# Shaping a nanobody against a phage ABA sandwich domain

A glutamine on one of the target's helices sits where the starting binder's CDR1 and CDR3 loops meet. The target is a phage ABA sandwich domain-containing protein from Paenibacillaceae, possibly just one domain of it, and the binder is a nanobody. All structures and binding effects here come from computation, not from measurement.

Target sequence: MLLYIDMQCLARLNQAGFIKPCQGGGPSPYDFYDYNGNEWSLGGQLTNESTVLAPQEVYKQGTRLPTITDLMNWLEIEGFVFSITYNGNGYRVIAQDESGKKYKGKGGTLPYALTSIIEKLLLNRKA

Starting nanobody: QVQLQESGGGLVQPGGSLRLSCAASGTDLSGRLTGWYRQAPGKERELVASIFDEYFINYAESVEGRFTISRDNVKNTLYLQMNSLKPEDTAMYYCRDNYTKSWGQGTQVTVSS

Residues are numbered sequentially along each chain, not by an antibody scheme. Each mutant is built on the best design so far, called the current lead, and compared with it.

## 1. Leu33Tyr and Asn58Ser

The binder's Leu33, in CDR1, rests against the target's Gln15, Ala16, Glu119 and Leu123, and its backbone hydrogen-bonds to Gln15. Asn58, in CDR2, hydrogen-bonds to the target's Ser116 and touches Lys120. Consider Leu33Tyr with Asn58Ser. Do they raise, lower or preserve predicted binding?

They lower it, and the mutant has no reliable docked position. Tyrosine may crowd the leucine's niche, or serine may be too short to replace asparagine. Either edit could be responsible.

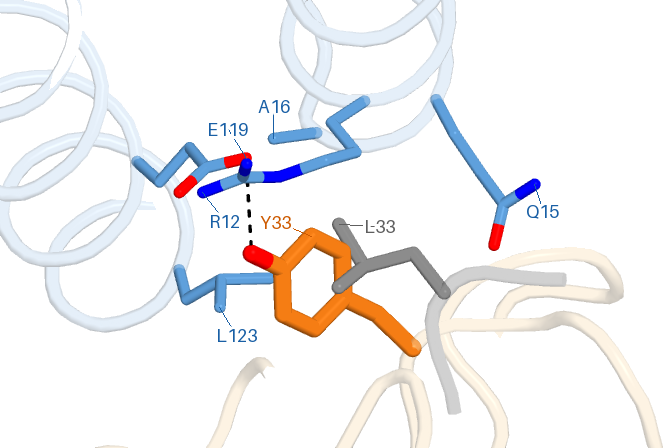
Leu33Tyr near the target's Gln15, Ala16, Glu119 and Leu123, with the old side chain gray, the new one orange and target residues blue. Dashes in these pictures mark polar contacts in a single prediction; a bond that most other predictions lack is treated as absent in the text.

## 2. Phe56Trp and Tyr59Lys

In CDR2, Phe56 lies against the target's Gln8, Arg12 and Tyr112, while Tyr59 makes a backbone hydrogen bond to Lys120. Does the Phe56Trp, Tyr59Lys mutant retain, exceed or fall short of the current lead's predicted binding?

It falls short, and its placement is uncertain. The larger ring may fit poorly, or the new lysine may be repelled by the target's Lys120.

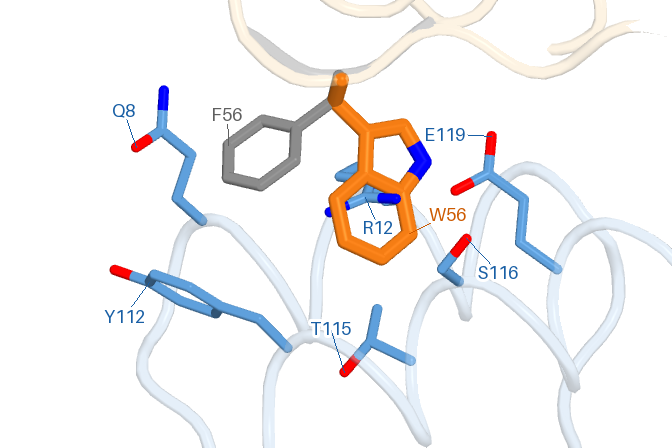
Phe56Trp, laid onto the earlier design's pose, near the target's Gln8, Arg12 and Tyr112.

## 3. Gly31Leu

Gly31, in CDR1, hydrogen-bonds through its backbone to the target's Gln15. What binding outcome is expected for Gly31Leu?

Binding is likely impaired, and no clear binding mode emerges. Glycine allows backbone shapes that other residues resist, and this loop may need one.

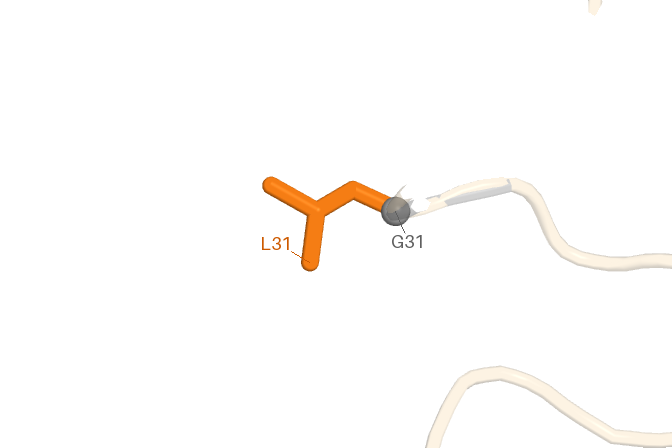
Gly31Leu, with no target residue close enough to be drawn.

## 4. Tyr59Ile

Tyr59 holds the target's Lys120 through its backbone. Consider Tyr59Ile alone. Does it raise, lower or preserve modelled binding?

It roughly preserves it, and the current lead stays. Ile59 makes no lasting target contact, and the binder's Asn58 no longer leans on Lys120. Neither those contacts nor the tyrosine ring seem essential here.

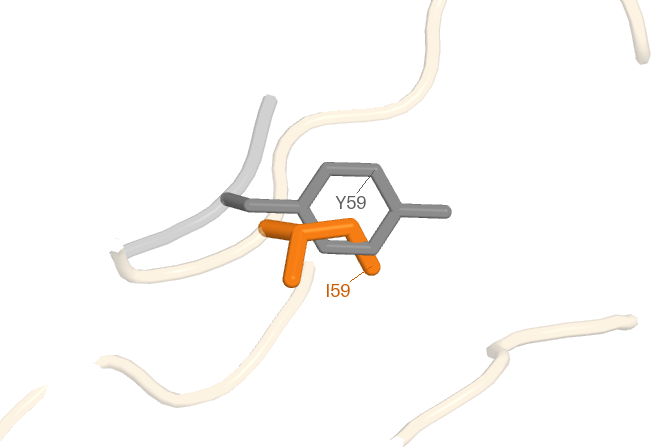
Tyr59Ile, with no target residue near enough to show.

## 5. Phe52Asn

Phe52, in CDR2, sits against the target's Gln8 and Arg12. Does the Phe52Asn mutant retain, exceed or fall short of the current lead's computed binding?

It falls short and cannot be placed with confidence. An aromatic ring gives long side chains such as arginine a broad face to lie on, which a small amide probably cannot supply.

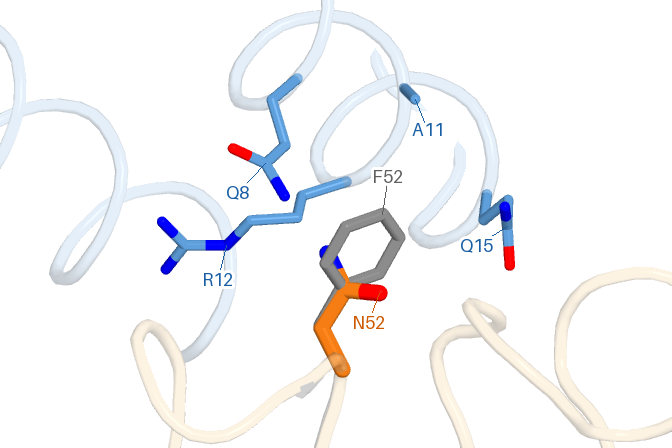
Phe52Asn, laid onto the earlier design's pose, near the target's Gln8, Ala11, Arg12 and Gln15.

## 6. Leu33Thr and Phe56Ile

Leu33 spans the target's Gln15, Ala16, Glu119 and Leu123, and Phe56 covers Gln8, Arg12 and Tyr112. What is expected of binding with Leu33Thr and Phe56Ile?

It is likely impaired, with no dependable pose. Both replacements are smaller and branch near the backbone, so either may leave a gap in the packing.

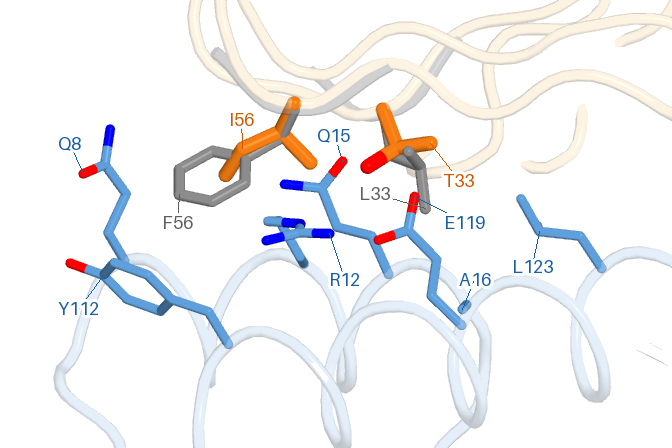
Leu33Thr and Phe56Ile, laid onto the earlier design's pose, near the target's Gln8, Arg12, Gln15 and Leu123.

## 7. Ser50His and Phe56Trp

Ser50, in CDR2, only grazes the target's Glu119 and Leu123, while Phe56 meets Gln8, Arg12 and Tyr112. Consider Ser50His with Phe56Trp. Do they raise, lower or preserve predicted binding?

They lower it, and the arrangement of the complex is unclear. Both add bulk where room may be limited. Tryptophan has now appeared in two setbacks, though never alone.

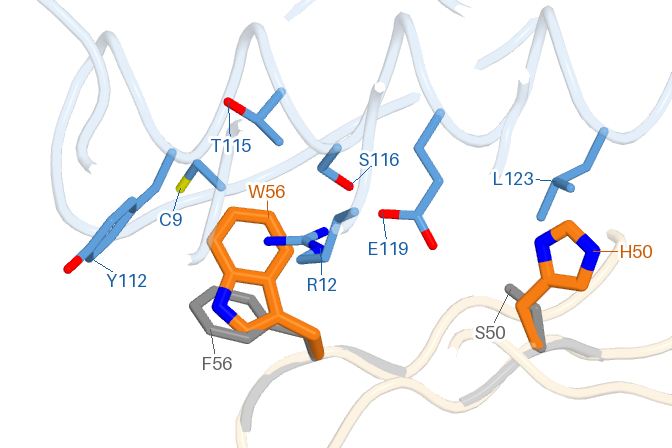
Phe56Trp and Ser50His, laid onto the earlier design's pose, near the target's Arg12, Tyr112, Glu119 and Leu123.

## 8. Tyr55Gly and Tyr99Lys

Tyr55, in CDR2, has no consistent contact with the target. Tyr99, in CDR3, rests on the target's Gln15. Does the Tyr55Gly, Tyr99Lys mutant retain, exceed or fall short of the current lead's predicted binding?

It far exceeds it and becomes the current lead. Gly55 still makes no steady contact, Lys99 still rests on Gln15, and the binder's Asn58 gains a hydrogen bond to the backbone of the target's Ser116. These small shifts hardly explain so large a gain. Glycine may ease the CDR2 turn, but neither edit can be credited separately.

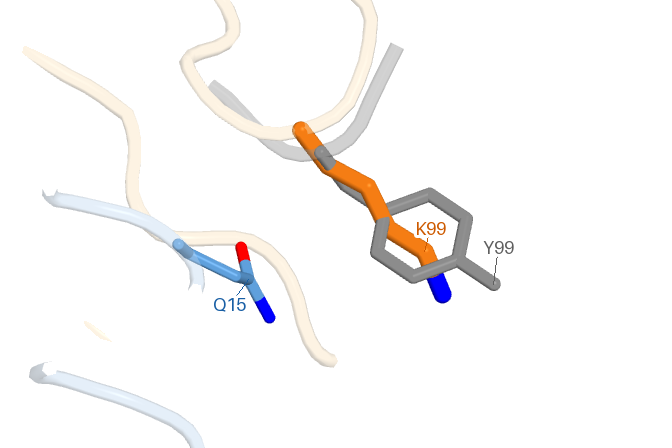
Tyr99Lys beside the target's Gln15.

## 9. Glu54Asp and Arg96Thr

Glu54, in CDR2, makes no lasting target contact, and Arg96, in CDR3, just brushes the target's Ala127. What binding outcome is expected for Glu54Asp with Arg96Thr?

Binding is likely to be severely impaired, and the mutant finds no settled position. The old contacts do not account for this. One of these residues may support the nanobody's own loop structure.

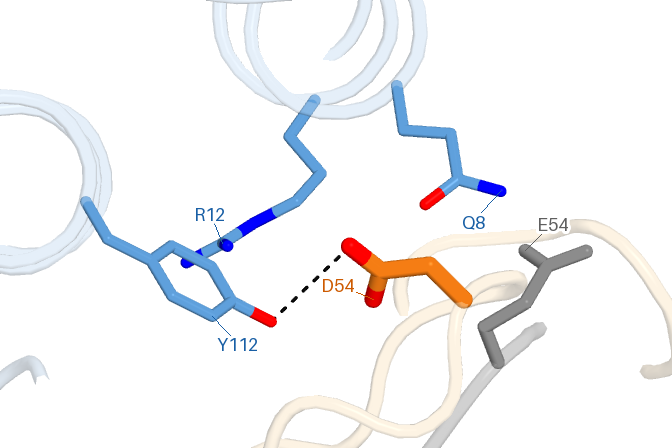
Glu54Asp with the target's Gln8, Arg12 and Tyr112.

## 10. Asn58Tyr and Tyr59Gln

Asn58 now hydrogen-bonds to the target's Ser116, including its backbone, and to Glu119, while touching Lys120. Tyr59 keeps its backbone bond to Lys120. Consider Asn58Tyr with Tyr59Gln. Do they raise, lower or preserve modelled binding?

They lower it sharply, leaving no trustworthy pose. Since position 59 tolerates isoleucine, suspicion falls on position 58, where a long ring is unlikely to reproduce the compact amide's bonds. This pair does not prove it.

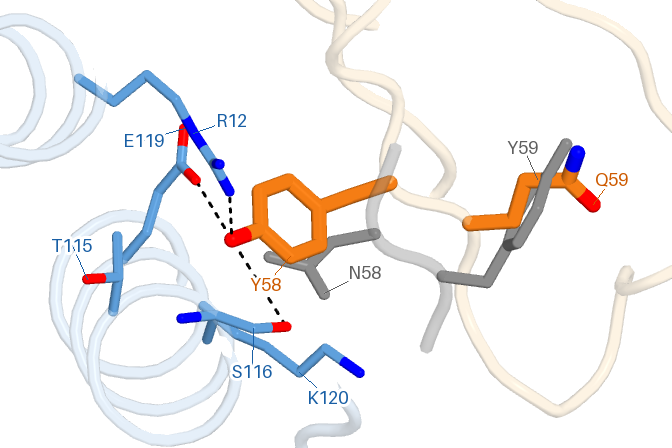
Asn58Tyr and Tyr59Gln near the target's Ser116, Glu119 and Lys120.

## 11. Gly31Tyr

Gly31 still makes its backbone hydrogen bond to the target's Gln15. Does the Gly31Tyr mutant retain, exceed or fall short of the current lead's computed binding?

It falls short. Tyr31 keeps the backbone bond, so a lost contact there is not the explanation. As with leucine, the side chain may strain the loop while adding nothing against the target.

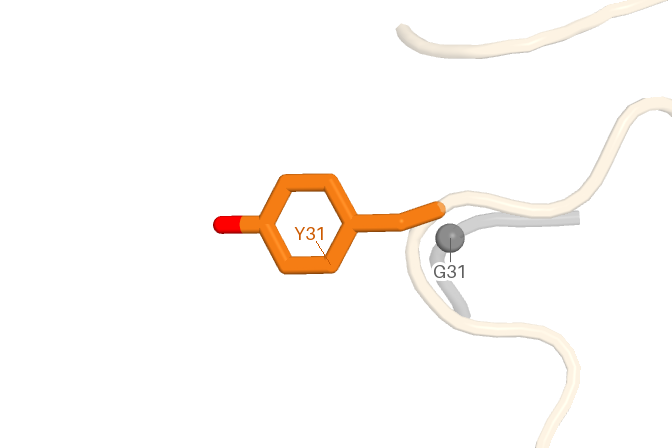
Gly31Tyr, with no target residue within drawing range.

## 12. Asp53Gln

Asp53, in CDR2, hydrogen-bonds to the target's Gln8 in the starting design but has no steady contact in the current lead. What is expected of binding with Asp53Gln?

It is likely improved, and this mutant becomes the current lead. Gln53 hydrogen-bonds to Gln8. Glutamine is longer than aspartate and can both donate and accept hydrogen bonds, which probably makes that partner easier to engage.

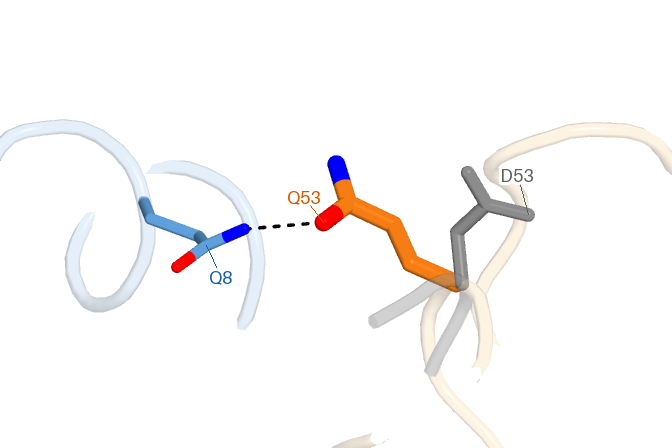
Asp53Gln beside the target's Gln8.

## 13. Phe56Ile and Arg96Asp

Phe56 lies on the target's Gln8 and Arg12, and Arg96 lightly touches Lys126 and Ala127. Consider Phe56Ile with Arg96Asp. Do they raise, lower or preserve predicted binding?

They lower it greatly, and the docking is unresolved. Losing the ring beside Arg12 could matter, as could reversing the charge at position 96. Both mutants that replace Arg96 fare very poorly, but each carries another edit.

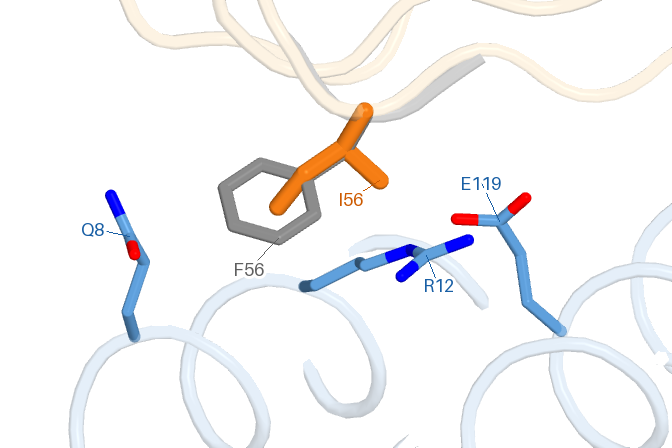
Phe56Ile, laid onto the earlier design's pose, near the target's Gln8, Arg12 and Glu119.

## 14. Arg32His and Tyr59Pro

Arg32, in CDR1, only skims the target's Gln15, and Tyr59 makes its backbone bond to Lys120. Does the Arg32His, Tyr59Pro mutant retain, exceed or fall short of the current lead's modelled binding?

It exceeds it, and both edits pass into the current lead. His32 skims Gln15 as before, and Pro59 keeps the backbone bond, presumably through its carbonyl. The binder's Asn58 gains a hydrogen bond to Lys120 and loses one to Ser116, though its bond to that residue's backbone remains. In the framework, Tyr37 now meets the target's Leu123, and Glu64 forms a salt bridge with Lys104. Proline may stiffen the backbone helpfully, but the histidine could also contribute.

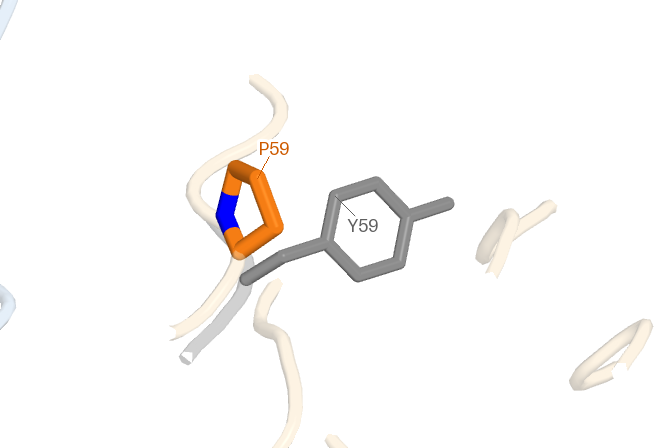
Tyr59Pro, with no target residue close enough to appear.

## 15. Leu33Glu and Ser50Arg

Leu33 keeps its backbone bond to the target's Gln15 and its packing with Gln15, Ala16, Glu119 and Leu123. Ser50 now hydrogen-bonds to Glu119. What binding outcome is expected for Leu33Glu with Ser50Arg?

Binding is likely to be much weaker, and no convincing pose is found. Glutamate would put a negative charge in a partly nonpolar niche beside Glu119. Arginine could in principle pair with Glu119, but may be too long for the serine's space.

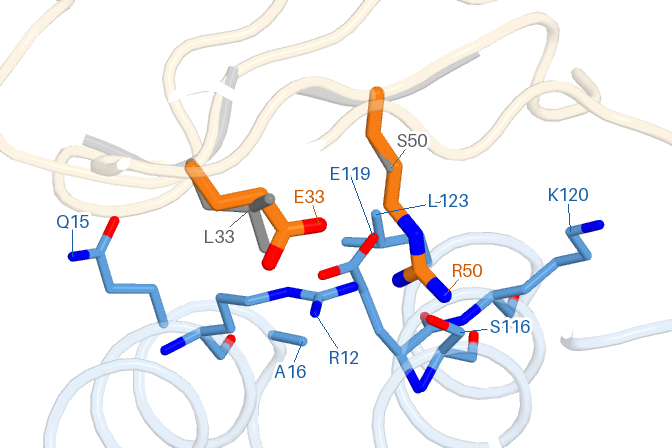
Leu33Glu and Ser50Arg, laid onto the earlier design's pose, near the target's Gln15, Ala16, Glu119 and Leu123.

## 16. Asn58Leu

Asn58 hydrogen-bonds to the target's Glu119, Lys120 and the backbone of Ser116, and also lies against Lys120. Consider Asn58Leu. Does it raise, lower or preserve computed binding?

It lowers it steeply, and the binder's position becomes uncertain. Leucine is close to asparagine in size, but its side chain cannot hydrogen-bond, so polarity probably matters. The earlier serine and tyrosine mutants suggest that reach and shape matter too.

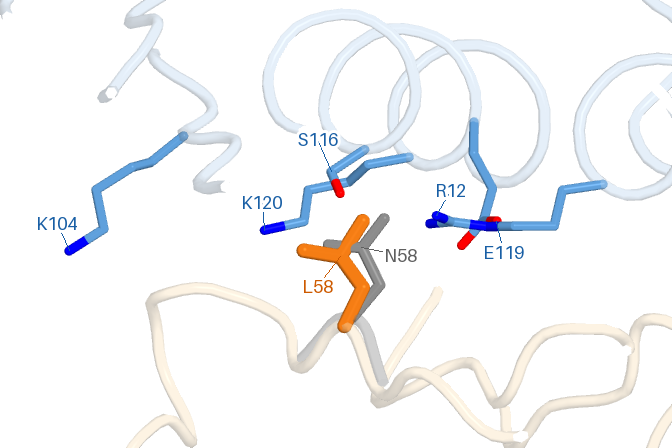
Asn58Leu, laid onto the earlier design's pose, near the target's Ser116, Glu119 and Lys120.

## What this target wants

The best design overall is mutant 14, carrying Arg32His, Asp53Gln, Tyr55Gly, Tyr59Pro and Tyr99Lys. It is predicted to bind far better than the start, and its interface is modelled with confidence.

Final nanobody: QVQLQESGGGLVQPGGSLRLSCAASGTDLSGHLTGWYRQAPGKERELVASIFQEGFINPAESVEGRFTISRDNVKNTLYLQMNSLKPEDTAMYYCRDNKTKSWGQGTQVTVSS

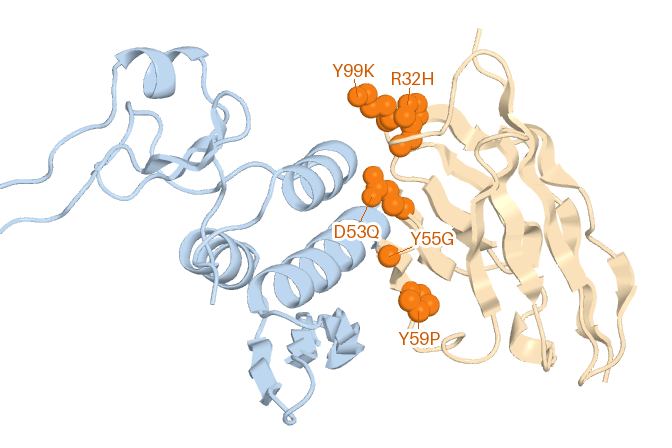
The whole final complex, with the target pale blue, the binder pale orange and the side chains that differ from the start as orange spheres.

Around the target's Gln8, Ala11 and Arg12, the predictions favor glutamine at binder position 53 and phenylalanine at 52 and 56. Against Ser116, Glu119 and Lys120, they favor asparagine at 58, with a small serine at 50 reaching Glu119. At Gln15, they favor glycine at 31 and leucine at 33, which also extends to Ala16 and Leu123. The evidence for positions 33, 50 and 56 comes only from paired edits.

Gly55 with Lys99, and His32 with Pro59, are favored as pairs. The framework contributes in the final model too, although no mutant tests it. The binder's Tyr37 and Leu47 cover the target's Leu123, while Glu46, Glu61 and Glu64 form salt bridges with the target's Lys101, Lys120, Lys104 and Lys106.

The predictions argue against large side chains at 31, removing the ring at 52 and replacing the amide at 58. More tentatively, they discourage resizing or charging 33, enlarging 50, and replacing Phe56 or Arg96, even though that arginine scarcely meets the target.